Substitutions in a minibinder against a hydrogenase maturation protease

The target was a hydrogenase maturation protease from unclassified Elusimicrobiota.

Target sequence: MKKLNRTLVLALGNDILGDDGIGFHAARLLREEFPDDVEVVETSEAGLALLDHLEHCERALILDAVATGKCAPGTVLCWDREDFRRCVSPSQHAAGLPHILELAERLEMSFPRELRVVCVEVGDPTVFRETLTPEAREALPAFVAEARRILAEWGCRRNKK

Starting binder sequence: MSVEEIEEIIEEVQFELEKFMEENGGVDDENVRKEFRFFEKLLERAEERLEEVKEEERRRRRR

Backbone model:
């Protein structure tokens, strides 16, 4: 008898492409820290395919890696809902999502009222690697801390059993 | 929401679908198929909403 989870953490990436897996690493820590209040999903899907995960949840936090080349590797970037409306997603995994989600909301489809995206700038996400680079590993605490802050703002209880 | 507003949404979804097909036309993989199905869901919802609003307007006029 599974209860409907109102808060989703949706981590995007690929574990075997090194730093492209940093969202999965953060998600696994968050799953242990918020076992009762948050549903955590790890996926290698991209673009509009992600909308199936977002449908029917009240709040969603997206975790991802980006390789824009515009920030030092390890930089944590955060978009709130207002920023999300203005931006094409910087990650390949979530490309096109902001605009289509706006249209879905205008049609009163059941999507999250609260949406945040947190990303980490990474160096080269195309190298096969089962572990994070040192730069990404050093960024993981700040990445997770930003995610924790958002989940706490939404009323999720940390380390509750 | 007005009929005109819904018709504008339909036009925008159709525009985005055209762009999607230009970029992914002929690509047959599961992720692209899921994305295409979501465009179909958007259009279905928009058409449902359009009919609901037209019916609401007809009821108002009968008063």
């Amino acid at each position: 008898m599974k209860k409907l989870n109102r808060t989703l953490v949706l981590a995007l990436g690929n574990d075997i492409l090194g730093d492209d897996g940093i969202g999965f690493h953060a998600a696994r820590l968050l799953r242990e820290e918020f076992p009762d209040d948050v549903e955590v999903v790890e996926t290698s899907e991209a673009g509009l395919a992600l909308l199936d995960h977002l449908e029917h949840c009240e709040r969603a936090l997206i975790l991802d890696a980006v390789a824009t080349g515009k920030c030092a590797p390890g930089t944590v970037l955060c978009w709130d809902r207002e920023d999300f409306r203005r931006c094409v997603s910087p990650s390949q995994h979530a490309a096109g999502l902001p605009h289509i989600l706006e249209l879905a909301e205008r049609l009163e489809m059941s999507f999250p009222r609260e949406l945040r995206v947190v990303c980490v700038e990474v160096g080269d996400p195309t190298v096969f690697r089962e572990t994070l680079t040192p730069e990404a590993r050093e960024a993981l605490p700040a990445f997770v801390a930003e995610a924790r802050r958002i989940l706490a703002e939404w009323g999720c209880r940390r380390n509750k059993k | 929401m007005s009929v005109e507003e819904i018709e504008e949404i339909i036009e925008e979804v159709q525009f985005e679908l055209e762009k999607f097909m230009e970029e992914n036309g002929g690509v047959d993989d599961e992720n692209v198929r899921k994305e295409f199905r979501f465009f179909e869901k958007l259009l279905e919802r928009a058409e449902e909403r359009l009919e609901e609003v037209k019916e609401e307007e007809r009821r108002r006029r009968r008063r």

All structures and binding effects described here were computed, and none was measured.

The first mutant, E22R, brought no appreciable change in predicted binding relative to the starting binder, which served as the template. Position 22, in the binder's first helix, made no lasting contact with the target as either glutamate or arginine, which probably explains why the charge reversal was tolerated.

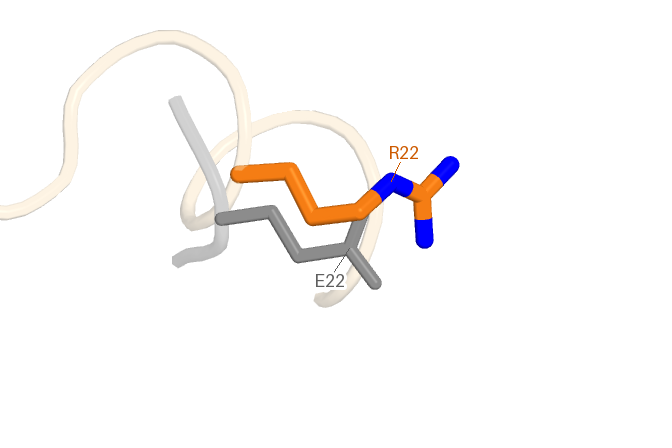
Close-up of E22R, with the old side chain gray and the new one orange; target residues, blue in other close-ups, are too distant to appear. Here and below, any dashes link polar atoms that lie close in one sampled model; the description keeps to bonds found in a majority of the models.

By the model's reckoning, the E11R mutant was as good a binder as the template. This charge reversal also lay in the first helix, and neither side chain engaged the target.

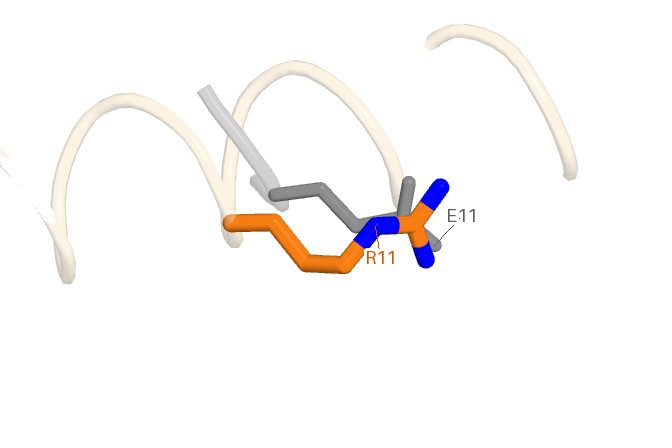
Close-up of E11R, with no target residue near enough to be drawn.

For A46Y, the computed verdict was a large loss. The binder's Ala46, in the second helix, had rested against target Leu107. The mutant could not be placed reliably on the target, so its contacts are unknown, but a tyrosine ring was probably too bulky for a space that suited a methyl group.

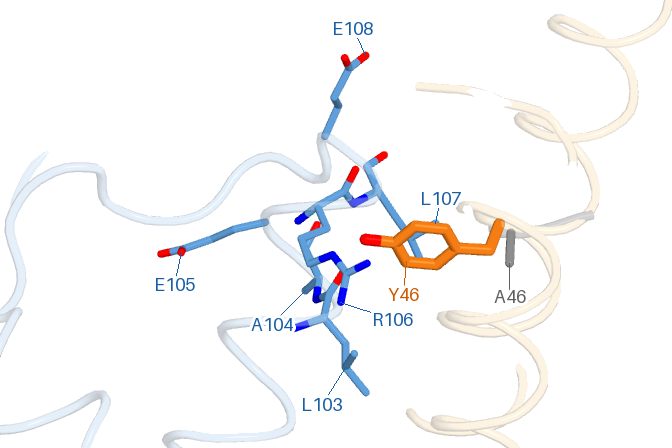
Close-up of A46Y laid onto the template's pose, with target residues Leu103 through Glu108.

The F38D mutant was predicted to underperform the template badly. Phe38, in the second helix, had lain against a hydrophobic patch formed by target Leu51, Ile100, Met109 and Phe111. Again no dependable complex emerged. Aspartate would remove the ring and bring a charge to this patch, near the like charge of target Asp52.

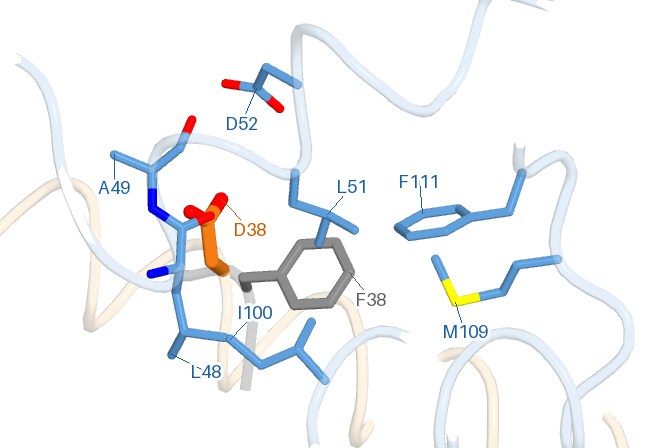
Close-up of F38D with target Leu48, Ala49, Leu51, Asp52, Ile100, Met109 and Phe111.

With F38W, predicted binding rose greatly. Tryptophan kept the contacts with target Leu51 and Phe111, exchanged Ile100 and Met109 for Leu48, Asp52 and Glu55, and formed a hydrogen bond to Asp52. The indole ring offers both a broad nonpolar face and an NH donor, a combination that appears to suit a hydrophobic patch with an acidic rim. This mutant became the template.

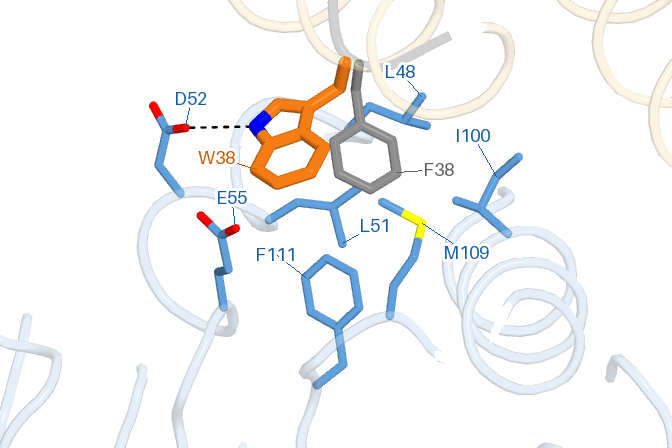
Close-up of F38W with target Leu48, Leu51, Asp52, Glu55, Ile100, Met109 and Phe111.

In the model, K54E bound about as well as the new template. Position 54 lay farther along the second helix, where neither lysine nor glutamate held any contact with the target.

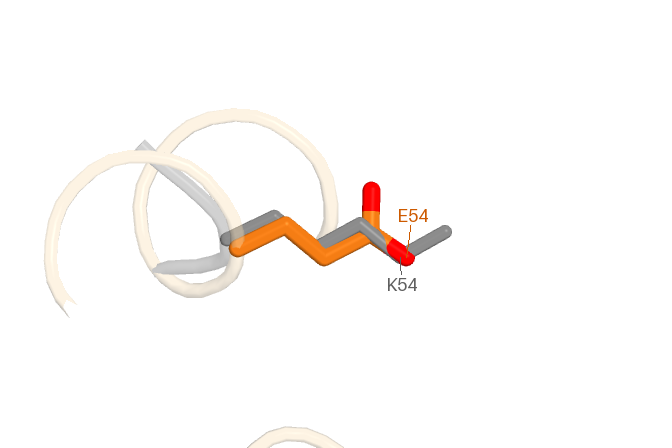
Close-up of K54E, with no target residue within drawing range.

The combination of D29T, F39Y and K41R was judged neutral for predicted binding. Loop position 29 remained out of contact. In the second helix, Tyr39 lay against target Leu48 just as phenylalanine had. Lys41 had only grazed target Met109 in this template, whereas Arg41 formed a salt bridge with target Glu55. The bridge brought no evident net benefit, perhaps because water competes well for surface charges, and the template was retained.

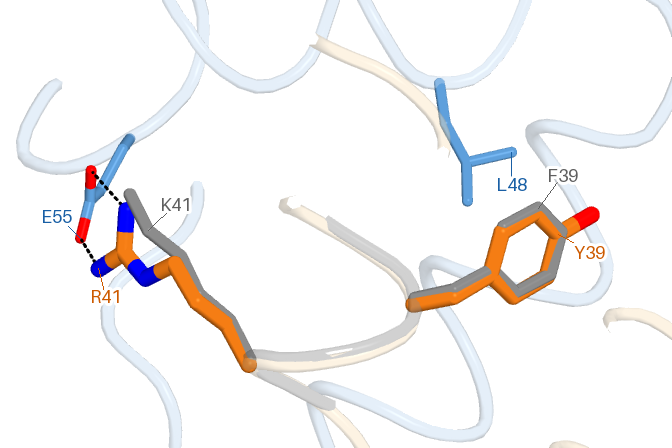
Close-up of F39Y and K41R with target Leu48 and Glu55.

A mutant carrying M1S, V13F and L42S fell far short of the template in predicted binding. At the binder's N-terminus, serine lost the contact of Met1 with target Arg106. Val13, in the first helix, had scarcely reached target Leu103, while Phe13 met Ile100, Leu103 and Leu107. In the second helix, Leu42 had nestled against target Ile100, Ala104 and Met109, but Ser42 merely brushed Leu107 and Met109. Stripping this hydrophobic packing is a plausible cause of the loss, although the substitutions were not tested separately.

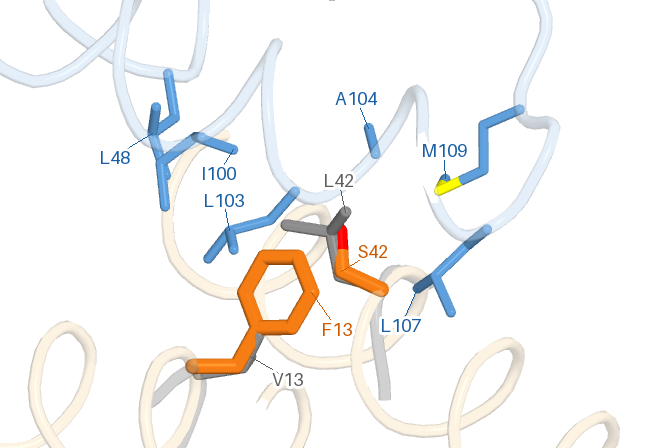
Close-up of L42S and V13F with target Leu48, Ile100, Leu103, Ala104, Leu107 and Met109.

Together, E5K, E12K and K34Y produced a large decrease in predicted binding, and the mutant had no trustworthy pose. In the template's first helix, Glu5 had lightly touched target Arg106, and Glu12 had lain against target Leu103. Lys34, in the second helix, had contacted target Ala49 and formed salt bridges with Glu45 and Asp52. Tyrosine could not supply that charge, and Lys5 might have been repelled by Arg106, but no single substitution can be blamed.

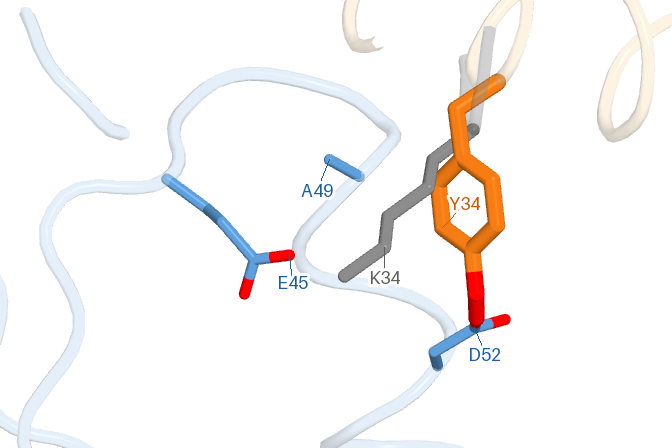
Close-up of K34Y with target Glu45, Ala49 and Asp52.

The model rated E44A level with the template. Although Glu44 sat between interface residues of the second helix, it made no steady contact with the target, and neither did alanine.

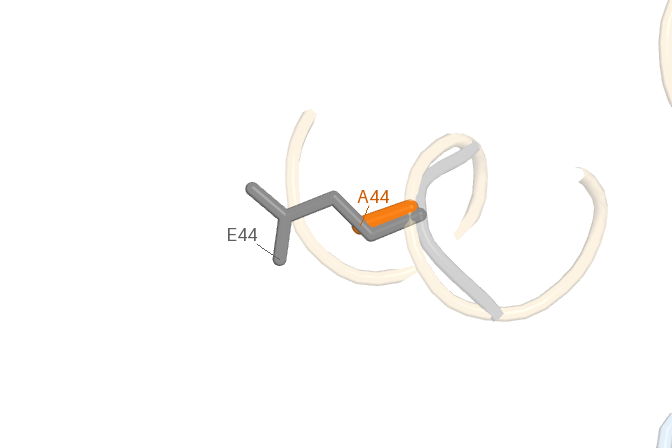
Close-up of E44A, with no target residue close enough to show.

For M1L, I9E and K41Q together, the predicted result was a clear loss. Leu1 preserved the contact with target Arg106, and Gln41 gave up only a faint one with target Met109. Ile9, in the first helix, had packed against target Leu103, Arg106 and Leu107. Glutamate kept Leu103 and formed a salt bridge with Arg106, but lost Leu107. Elsewhere, binder Arg37 paired with target Asp52, while binder Glu12 and Leu42 lost touch with Leu103 and Ala104, respectively. The new ion pairs apparently did not repay the lost packing.

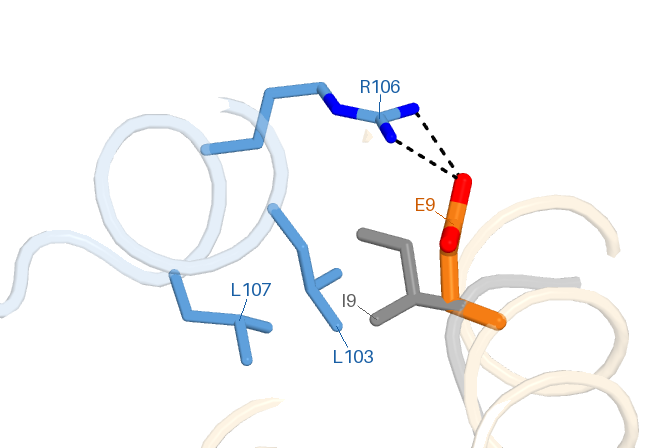
Close-up of I9E with target Leu103, Arg106 and Leu107.

The mutant combining V3A, V13L and E16L clearly outperformed the template in the prediction. All these positions lay in the first helix, and position 3 stayed away from the target. Leu13 packed against target Leu103, which the shorter valine had hardly reached. Glu16 had skimmed target His99, whereas Leu16 lightly touched both His99 and Ile100. Binder Glu12 also gained contact with His99. Fuller nonpolar coverage of this target helix may explain the gain, though the credit cannot be divided. The substitutions were all carried into the new template.

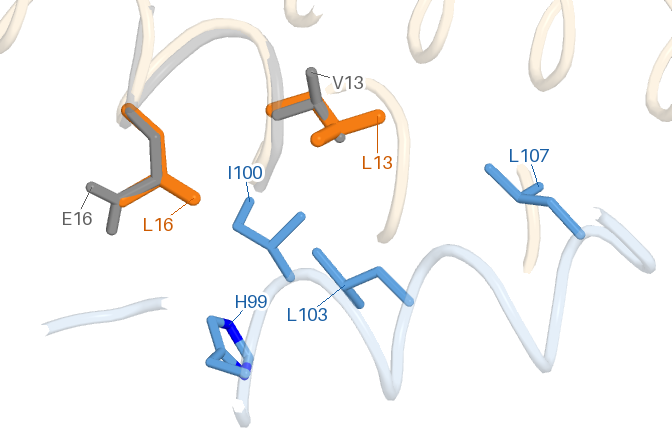
Close-up of E16L and V13L with target His99, Ile100, Leu103 and Leu107.

Predicted binding dropped steeply with M1Q, I9E and N31K. Gln1 kept only a slight contact with target Arg106, and Glu9 again gained a salt bridge to Arg106 while losing Leu107. Asn31, in the second helix, had hydrogen-bonded to the backbone of target Ala46. Lysine instead bonded to target Ser44 and lay against Glu45. Binder Trp38 and Leu42 also lost packing against target Asp52 and Ala104, respectively. The recurrence of I9E in a weakened mutant casts suspicion on it, but it was never tested alone.

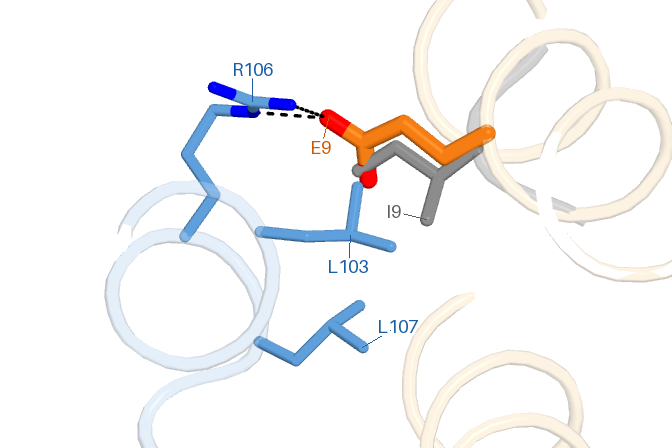
Close-up of I9E with target Leu103, Arg106 and Leu107.

By the model's estimate, a mutant with G25P, F39Y and K54E matched the template. Position 25, in the loop between the helices, and position 54 both stayed clear of the target. Tyr39 again preserved the contact with target Leu48, suggesting that either aromatic ring could serve there.

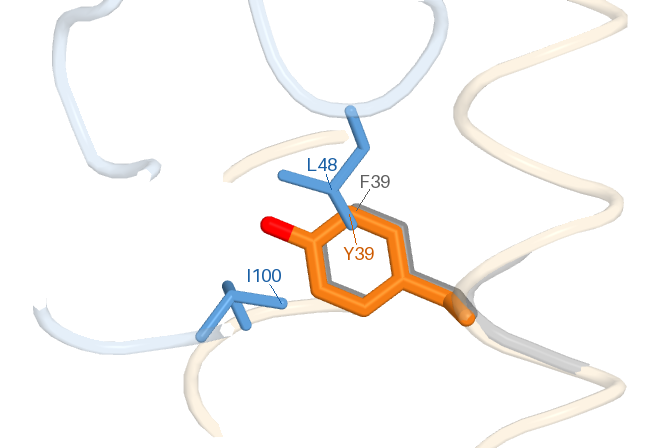
Close-up of F39Y with target Leu48 and Ile100.

The computed verdict on G25P, D29T and R63N was neutral. These positions, in the connecting loop and at the C-terminus, had no persistent target contacts before or after substitution. The template was unchanged.

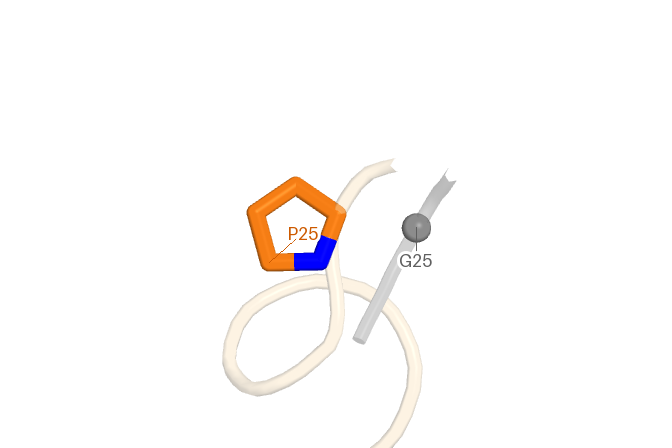
Close-up of G25P, with no target residue near enough to appear.

The W38H mutant was predicted to underperform the template plainly. Histidine still contacted target Leu48, Leu51 and Asp52, and it hydrogen-bonded to both the side chain and backbone of Asp52. The smaller ring, however, no longer reached Glu55 or Phe111, and binder Arg45 lost its packing against target Leu107. Hydrogen bonding alone thus seemed unable to replace the broad surface of tryptophan.

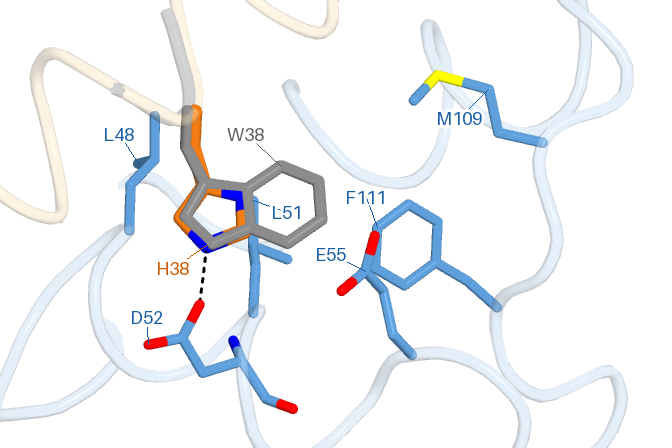
Close-up of W38H with target Leu48, Leu51, Asp52, Glu55, Met109 and Phe111.

The best design carried V3A, V13L, E16L and F38W. Its interface was modelled with confidence, and its predicted binding was far better than that of the starting binder.

Final binder sequence: MSAEEIEEIIEELQFLLEKFMEENGGVDDENVRKEFRWFEKLLERAEERLEEVKEEERRRRRR

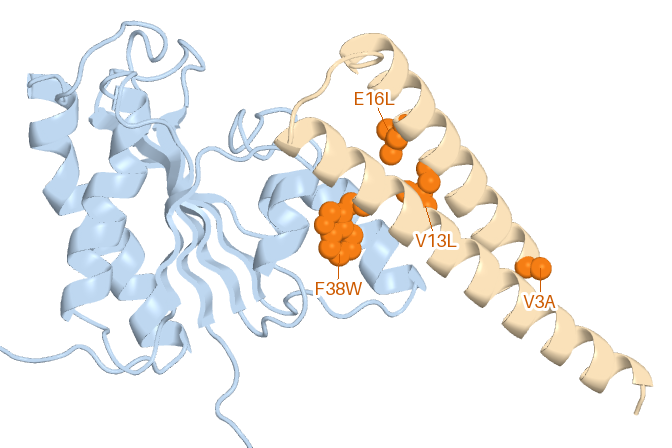
The whole final complex, with the target pale blue, the binder pale orange and the side chains that differ from the start as orange spheres.

For this target, the predictions favored close hydrophobic packing bordered by polar contacts. The clearest preference was at binder position 38, where tryptophan spanned target Leu48, Leu51 and Phe111 and hydrogen-bonded to Asp52. Binder Ile9, Leu13, Leu42 and a small Ala46 covered the target helix running from Ile100 to Leu107, while phenylalanine or tyrosine at position 39 met Leu48. Leucine at 16 was also favored, though, like Leu13, only as part of a combination.

Around this core, the best model used binder Asn31, Glu35 and Arg45 to hydrogen-bond to the target backbone at Ala46, Leu48 and Leu107, respectively. Binder Lys34 paired with target Glu45, Arg45 with Glu108 and Glu12 with His99, and Met1 rested on Arg106. None of these was varied alone.

The predictions argued against a small or acidic residue at binder position 38 and a bulky one at 46. Less certainly, they disfavored polar replacements for Ile9 and Leu42 and removal of the charge at Lys34. Mutants that only altered positions away from the target made little predicted difference, and added salt bridges did not appear to compensate for lost hydrophobic contact.